# Side-chain requirements of a nanobody directed at a ribonuclease P protein

The target was the protein component of ribonuclease P from Chloroflexota, part of the enzyme that matures the 5′ ends of transfer RNAs. The site comprised its arginine-rich N-terminal segment, which includes a short helix, and several neighbouring loops.

Target sequence: MIAVRSSVRRRYRLRSKDRFQQVRRQGRSYKHRLVILVTLPNDLPYSRFGFTASRRIGNAVKRNRARRLMREAVRLRLGDIKPGWDAVFIARKPIVDATFHEVRAACEALLTQADLLQHPDPNAISPRSP

Starting nanobody (VHH): QVQLQESGGGLVQPGGSLRLSCAASGSGYTIYEVGWYRQDPGKGRELVALITSGGSTGYAGSVKGRFTISRDNAKNTVYLEMSSLKPEDTAVYYCNAAATDRRGDDYEFWGQGTQVTVSS

The two are predicted to dock like this:
Amino acid sequence: MIAVRSSVRRRYRLRSKDRFQQVRRQGRSYKHRLVILVTLPNDLPYSRFGFTASRRIGNAVKRNRARRLMREAVRLRLGDIKPGWDAVFIARKPIVDATFHEVRAACEALLTQADLLQHPDPNAISPRSP
Amino acid sequence: QVQLQESGGGLVQPGGSLRLSCAASGSGYTIYEVGWYRQDPGKGRELVALITSGGSTGYAGSVKGRFTISRDNAKNTVYLEMSSLKPEDTAVYYCNAAATDRRGDDYEFWGQGTQVTVSS
């Protein structure tokens, strides 16, 4: 089998502007100094993730960096995140001075608070990579 | 590379049951999700069920309560238990693994598919 660049990551993106706003209005919020997480159940077999940074955090370069760091943090834990949720990560101004390690820790703490982060089950793990 | 080998398809009467298996082998990647998809002729593949590396499961609405996805890590195998099968479940079923390589780049791997036919 030849490796194919995954489209699975695209499926995990929350793209609808209306759904973004619905999640922000109706979802449950969890706060960290660097990031706010808002979650709302969906009826899909998978979760979807959105990342936003308002003009209040800085210029376009800073906003793009903030979104990229949050997206990468979620990507590293994608296999541990429960299906069935729409989750919006909102950058807060202190993120502009944060390292990736700090952003990752913030996102993981928020996912844990929201009960969306699952511990790997040693007996239930799919094939491992060395 | 990751190789996926599906088995367990066949012909079954409505109301019957089948268990599909997807055995994974290979190295160089960390799998974070395995999914079963199905495909009608001339259409795209529909995600039916998935299981994450953490063991969480999700299902399409059309199969909830009838299909169960599970995993046996000792055998590197993911199962799809299908019960109360209906003619509309007839399709080629594909196993898919989403994984990252050591650089963190994202890939997916497909099995070759197994036919499930539900007919009286």
């Amino acid at each position: 089998m030849i490796a194919v660049r995954s489209s699975v990551r695209r499926r995990y993106r929350l793209r609808s502007k209306d759904r973004f706003q619905q999640v922000r209005r109706q979802g449950r919020s969890y706060k960290h100094r660097l990031v706010i997480l808002v979650t709302l159940p969906n009826d899909l077999p998978y979760s979807r993730f959105g990342f936003t940074a308002s003009r209040r955090i800085g210029n376009a370069v800073k906003r793009n960096r903030a979104r990229r760091l949050m997206r990468e943090a979620v990507r590293l834990r994608l296999g541990d995140i429960k299906p069935g949720w729409d989750a919006v990560f909102i950058a807060r101004k202190p993120i502009v001075d944060a390292t990736f390690h700090e952003v990752r820790a913030a996102c993981e703490a928020l996912l844990t608070q929201a009960d969306l982060l699952q511990h790997p089950d040693p007996n239930a793990i799919s094939p491992r990579s060395p | 590379q990751v190789q996926l080998q599906e088995s367990g398809g066949g012909l079954v009467q409505p109301g019957g049951s089948l268990r599909l298996s997807c055995a994974a082998s290979g190295s160089g990647y960390t799998i974070y999700e395995v999914g079963w998809y199905r495909q009608d002729p001339g259409k795209g593949r529909e995600l039916v069920a998935l299981i994450t590396s953490g063991g969480s499961t999700g299902y399409a609405g059309s199969v909830k309560g009838r299909f169960t996805i599970s995993r046996d890590n000792a055998k590197n195998t993911v199962y799809l238990e299908m019960s109360s099968l209906k003619p509309e479940d007839t399709a080629v079923y594909y196993c898919n693994a989403a994984a990252t390589d050591r650089r963190g780049d994202d890939y997916e791997f497909w099995g070759q598919g197994t036919q499930v036919t539900v007919s009286s």

All structures and binding outcomes described here were computed, and none was measured. Residues are numbered sequentially along each chain, without an antibody numbering scheme. Each mutant was made from, and compared with, the best design so far, called the template.

In the starting model, the binder's CDR3 ran along target residues Ala3 to Arg9, and CDR1 faced the helix bearing Val8, Arg11 and Tyr12. CDR2 reached target Tyr46, Gly79 and Gln118, while framework Leu47 rested on target Pro45 and Tyr46.

## The N-terminal segment and the Pro45 loop

The first mutant combined G104P and Y107F in CDR3. Binder Gly104 had no stable contact, whereas Tyr107 lay against target Ala3, Val4 and Arg5. Together, the changes had a neutral influence on predicted binding and were not retained. Phe107 still met Ala3 and Arg5, and Pro104 only grazed target Arg9 and Arg75, suggesting that the tyrosine hydroxyl was dispensable.

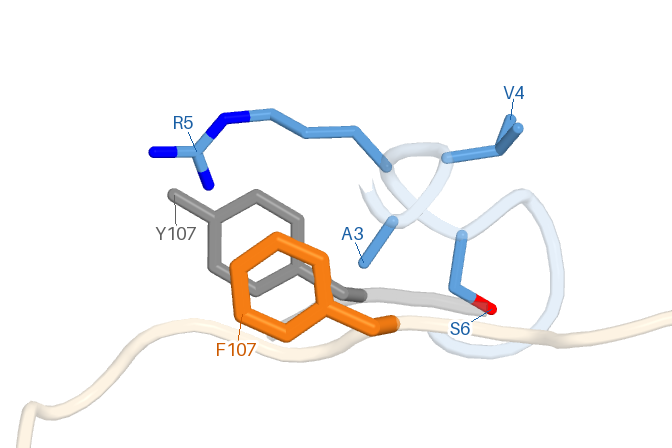
Y107F beside target Ala3 to Ser6, with the old side chain gray, the new one orange and target residues blue. In every panel, a dashed line is a polar contact in that particular model; the text counts only contacts that most of the models share.

G58P replaced a CDR2 glycine that lightly brushed target Pro45 and Pro83. Versus the template, this mutant was predicted to be by far the weaker binder. No reliable pose emerged, although proline may have distorted the backbone or crowded the target.

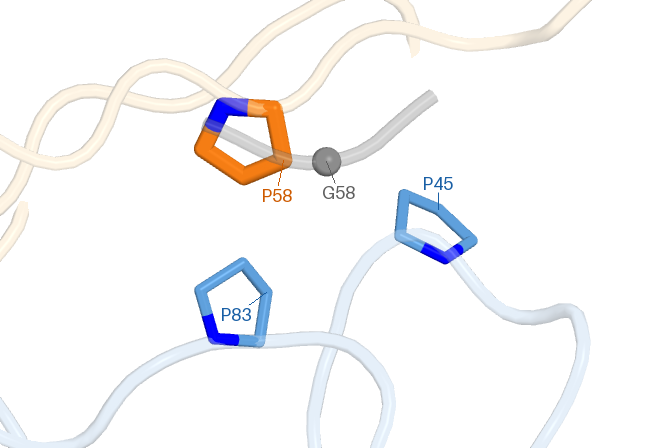
G58P near target Pro45 and Pro83.

In CDR1, Y32V shortened a side chain that rested on target Val8 and Arg9. Modelled binding trailed that of the template by a wide margin. The complex could not be placed with confidence; a small, branched valine plausibly failed to cover the surface reached by the aromatic ring.

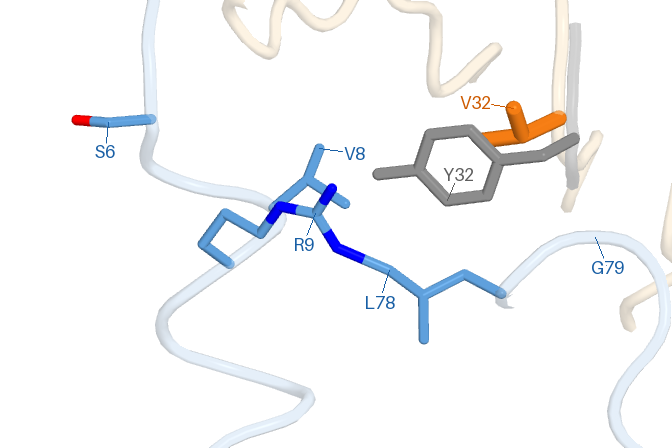
Y32V with target Val8, Arg9, Leu78 and Gly79.

Y107L exchanged the CDR3 ring lying on target Ala3, Val4 and Arg5 for an aliphatic group. The change made little difference to expected binding and was set aside. Leu107 kept only the Ala3 contact, so the ring's broader packing apparently contributed little.

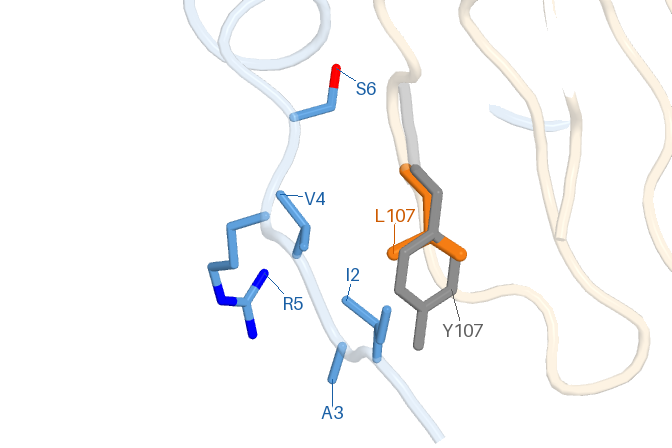
Y107L alongside target Ile2 to Ser6.

F109L altered another CDR3 aromatic residue, which contacted target Ala3. Against the template, the mutant was computed to be the weaker binder. Leu109 still touched Ala3, but the pose shifted: binder Tyr107 left target Val4, and binder Asp106 gained a salt bridge to target Arg75. The phenyl ring may have helped to orient CDR3.

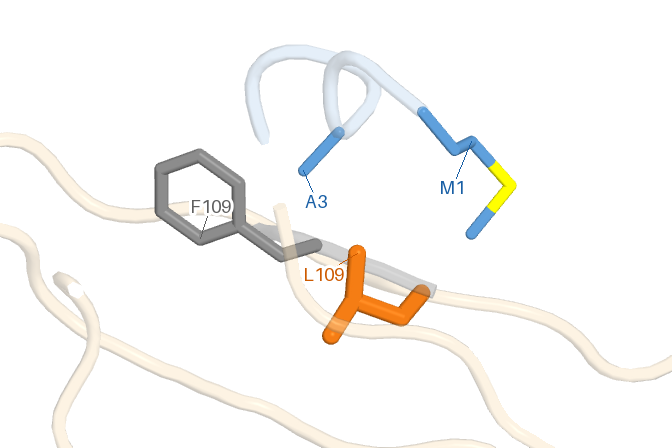
F109L near target Met1 and Ala3.

S27L placed a hydrophobic side chain at a CDR1 position without a persistent target contact. Predicted binding resembled that of the template, which was kept. Leu27 likewise found no steady partner, consistent with a peripheral position, although some packing was gained and lost elsewhere.

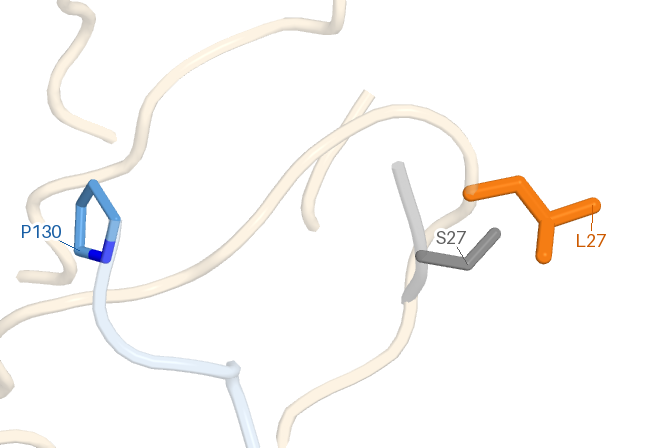
S27L with target Pro130.

## CDR2 and the surrounding target loops

G58V and Y59K were introduced together. Both original residues skimmed target Pro45, and Gly58 also approached target Pro83. The pair disfavored binding in the prediction. No dependable pose was obtained, and the effect of added bulk at position 58 could not be separated from that of a positive charge at 59.

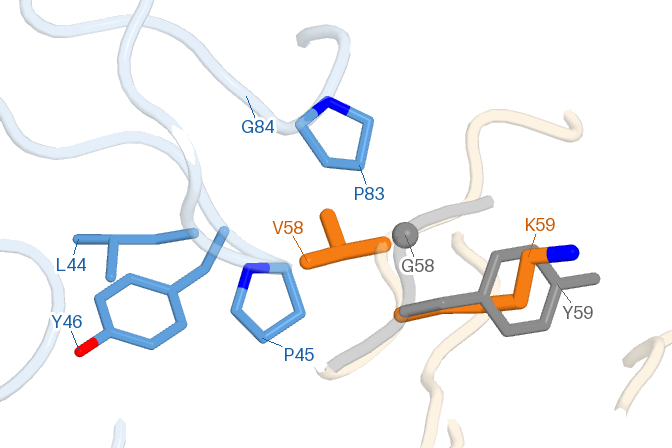
G58V and Y59K laid onto the template's pose, near target Pro45, Tyr46 and Pro83.

S56A removed the hydroxyl of a CDR2 serine that hydrogen-bonded to target Gln118. The mutant was modelled as about an equally good binder, leaving the template in place. Ala56 nestled against target Pro83 and Gln118, and this packing may have offset the lost bond.

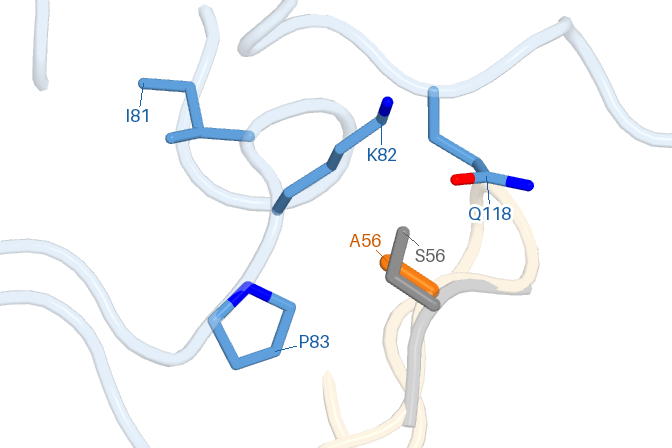
S56A beside target Lys82, Pro83 and Gln118.

G54E introduced an acid into CDR2, where glycine made glancing contact with target Gly79, Asp80, His119 and Pro120. Computed binding fell far behind that of the template. Without a trustworthy pose the cause remained uncertain, but glutamate could have been too large for the space or repelled by Asp80.

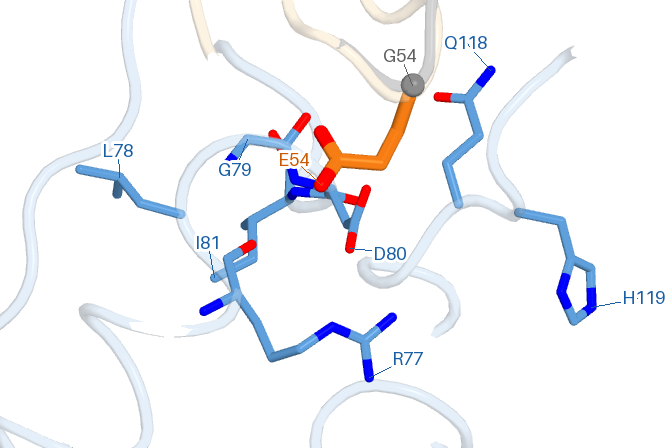
G54E laid onto the template's pose, near target Gly79, Asp80, Gln118 and His119.

G58I put a large, branched residue in place of the glycine bordering target Pro45 and Pro83. The change was predicted to disfavor binding. Ile58 settled on target Pro45 and Tyr46, but binder Leu47 lost those same contacts as the pose shifted, despite new polar links to target Arg9. Since every mutant altered at position 58 fared worse, glycine probably left room for the target loop to approach the framework.

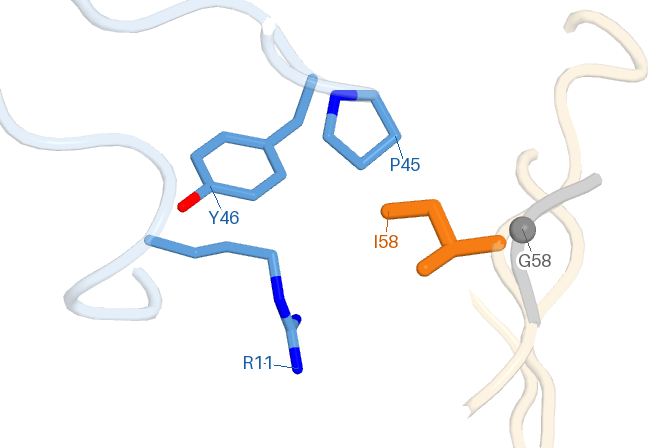
G58I with target Arg11, Pro45 and Tyr46, the old binder laid onto the new pose.

## The Arg11 helix and the region around Gly79

E33N removed the charge from a CDR1 residue that formed a salt bridge with target Arg11 and a hydrogen bond with Tyr12. Versus the template, the mutant was predicted to be the stronger binder, and it became the new template. Asn33 preserved the Tyr12 bond without the salt bridge, while binder Arg71 paired with target Asp121. The shorter amide may have fitted better against the helix, though the contacts did not fully explain the gain.

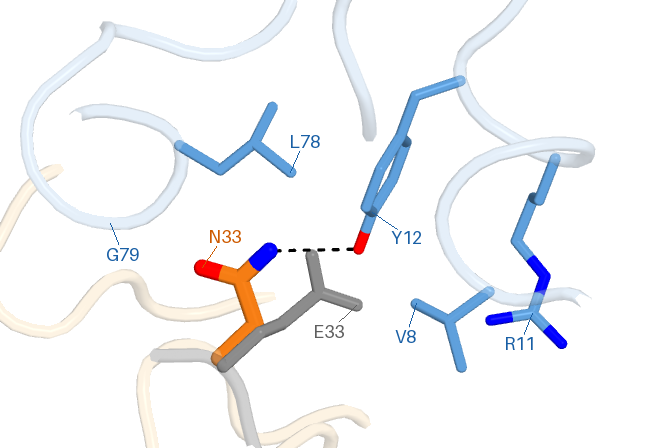
E33N among target Val8, Arg11, Tyr12 and Leu78.

The next mutant combined G54A in CDR2 with A98D in CDR3. In the new template, Gly54 shared a backbone hydrogen bond with target Gly79, and Ala98 had no consistent contact. Modelled binding surpassed that of the template, and both changes were carried forward.

Ala54 kept the backbone bond and added packing against target Gln118. Asp98 formed salt bridges with target Arg9 and Arg11 and a hydrogen bond with Tyr12, while binder Asp106 paired with target Arg75. A carboxylate plausibly suited the basic helix, and a methyl group seemed to fit where glutamate had not, but neither change was tested alone.

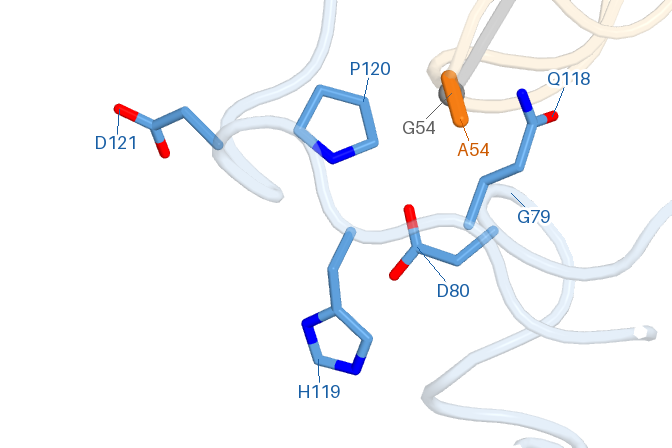
G54A beside target Gly79, Asp80 and Gln118.

L50V trimmed a CDR2 leucine that by then only skirted target Tyr12, Pro45, Tyr46 and Pro83. The change strongly disfavored predicted binding and was discarded. Val50 contacted Pro83, and binder Lys64 gained a salt bridge to target Asp43, so the contacts did not account for the loss. Leucine may have filled space or supported neighbouring side chains.

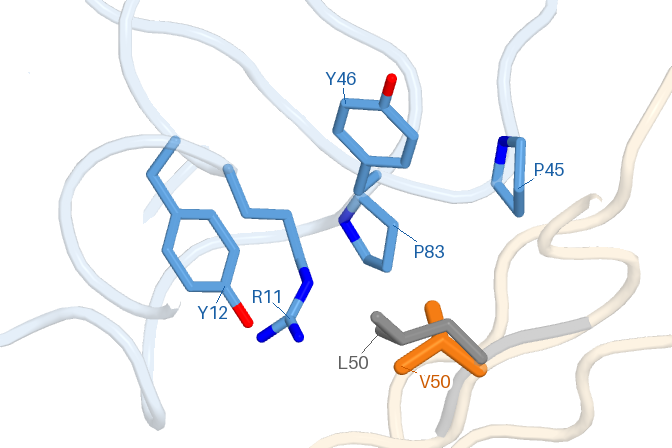
L50V among target Tyr12, Pro45, Tyr46 and Pro83.

D98E lengthened the CDR3 acid that engaged target Arg9, Arg11 and Tyr12. The mutant was expected to bind about as well as the template, so aspartate stayed. Glu98 reproduced the salt bridges and hydrogen bond and also leaned on Tyr12, suggesting that the carboxylate mattered more than its exact reach.

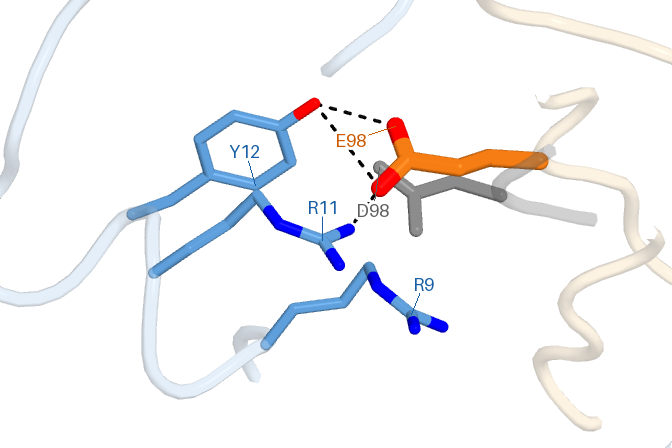
D98E with target Arg9, Arg11 and Tyr12.

I31K and T100E added opposite charges to CDR1 and CDR3. Ile31 had rested on target Pro127, and Thr100 had marginal contact with target Arg75. Computed binding lagged far behind that of the template. No convincing pose was found; lost hydrophobic packing or a poorly accommodated charge could have been responsible, and neither change could be singled out.

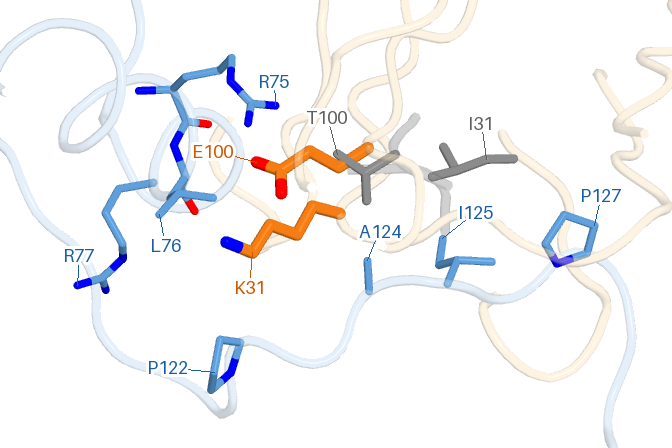
I31K and T100E laid onto the template's pose, near target Arg75, Ile125 and Pro127.

S53A altered a CDR2 serine that hydrogen-bonded to the backbone of target Gly79 through both its main chain and its side chain. The change favored binding in the model and was adopted. Ala53 retained the main-chain bond and sat against Gly79. Binder Asn33 gained a bond to the backbone of target Leu78, whereas binder Thr52 lost its bond to Gly79, and contacts with target Pro127 and Arg128 disappeared. A snug fit against this loop may have been worth more than the hydroxyl.

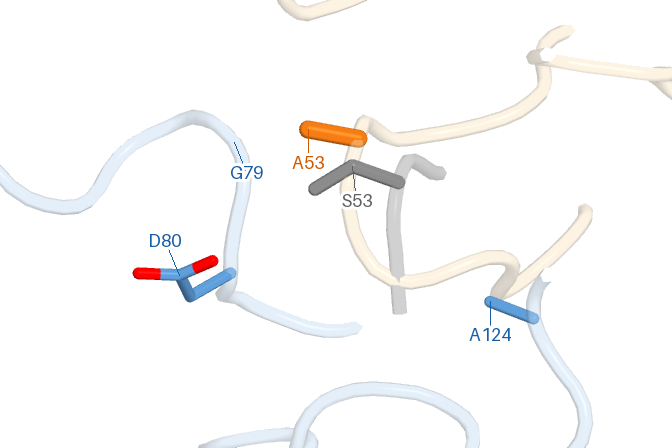
S53A near target Gly79, Asp80 and Ala124.

## The interface as a whole

The best design carried E33N, S53A, G54A and A98D. Its predicted binding far exceeded that of the starting nanobody, and its interface was modelled with confidence.

Final sequence: QVQLQESGGGLVQPGGSLRLSCAASGSGYTIYNVGWYRQDPGKGRELVALITAAGSTGYAGSVKGRFTISRDNAKNTVYLEMSSLKPEDTAVYYCNADATDRRGDDYEFWGQGTQVTVSS

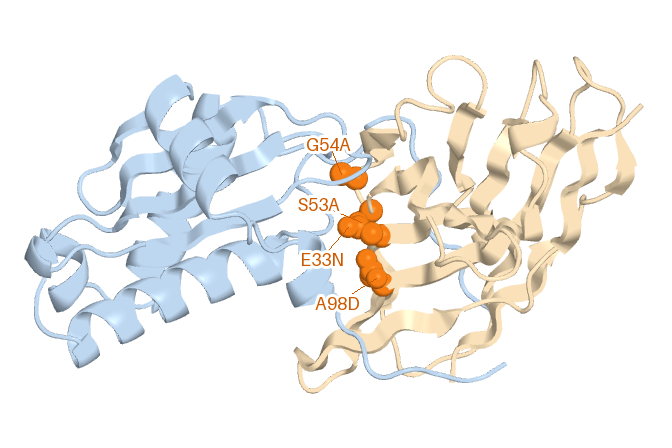
The final complex, with the target pale blue, the binder pale orange and side chains differing from the start as orange spheres.

The predictions favored acidic and polar groups around the target's arginines. In the final model, binder Asp98 and Glu108 formed salt bridges with target Arg11, supported by hydrogen bonds from binder Tyr37 and Asn96, while binder Asp106 paired with target Arg75. Either acid served at position 98, but at 33 a neutral asparagine, linking target Tyr12 and Leu78, was preferred to glutamate.

At the target's Gly79 loop, the models favored small residues at binder positions 53 and 54, where alanines made backbone hydrogen bonds, with the ring of Tyr32 alongside. At the Pro45 loop, they favored hydrophobic packing by binder Leu47 and a glycine at 58. Binder positions 27, 56 and 107 tolerated the substitutions tried. The predictions argued against shrinking binder Tyr32, Leu50 or Phe109, adding bulk at 58, placing glutamate at 54, or combining lysine at 31 with glutamate at 100.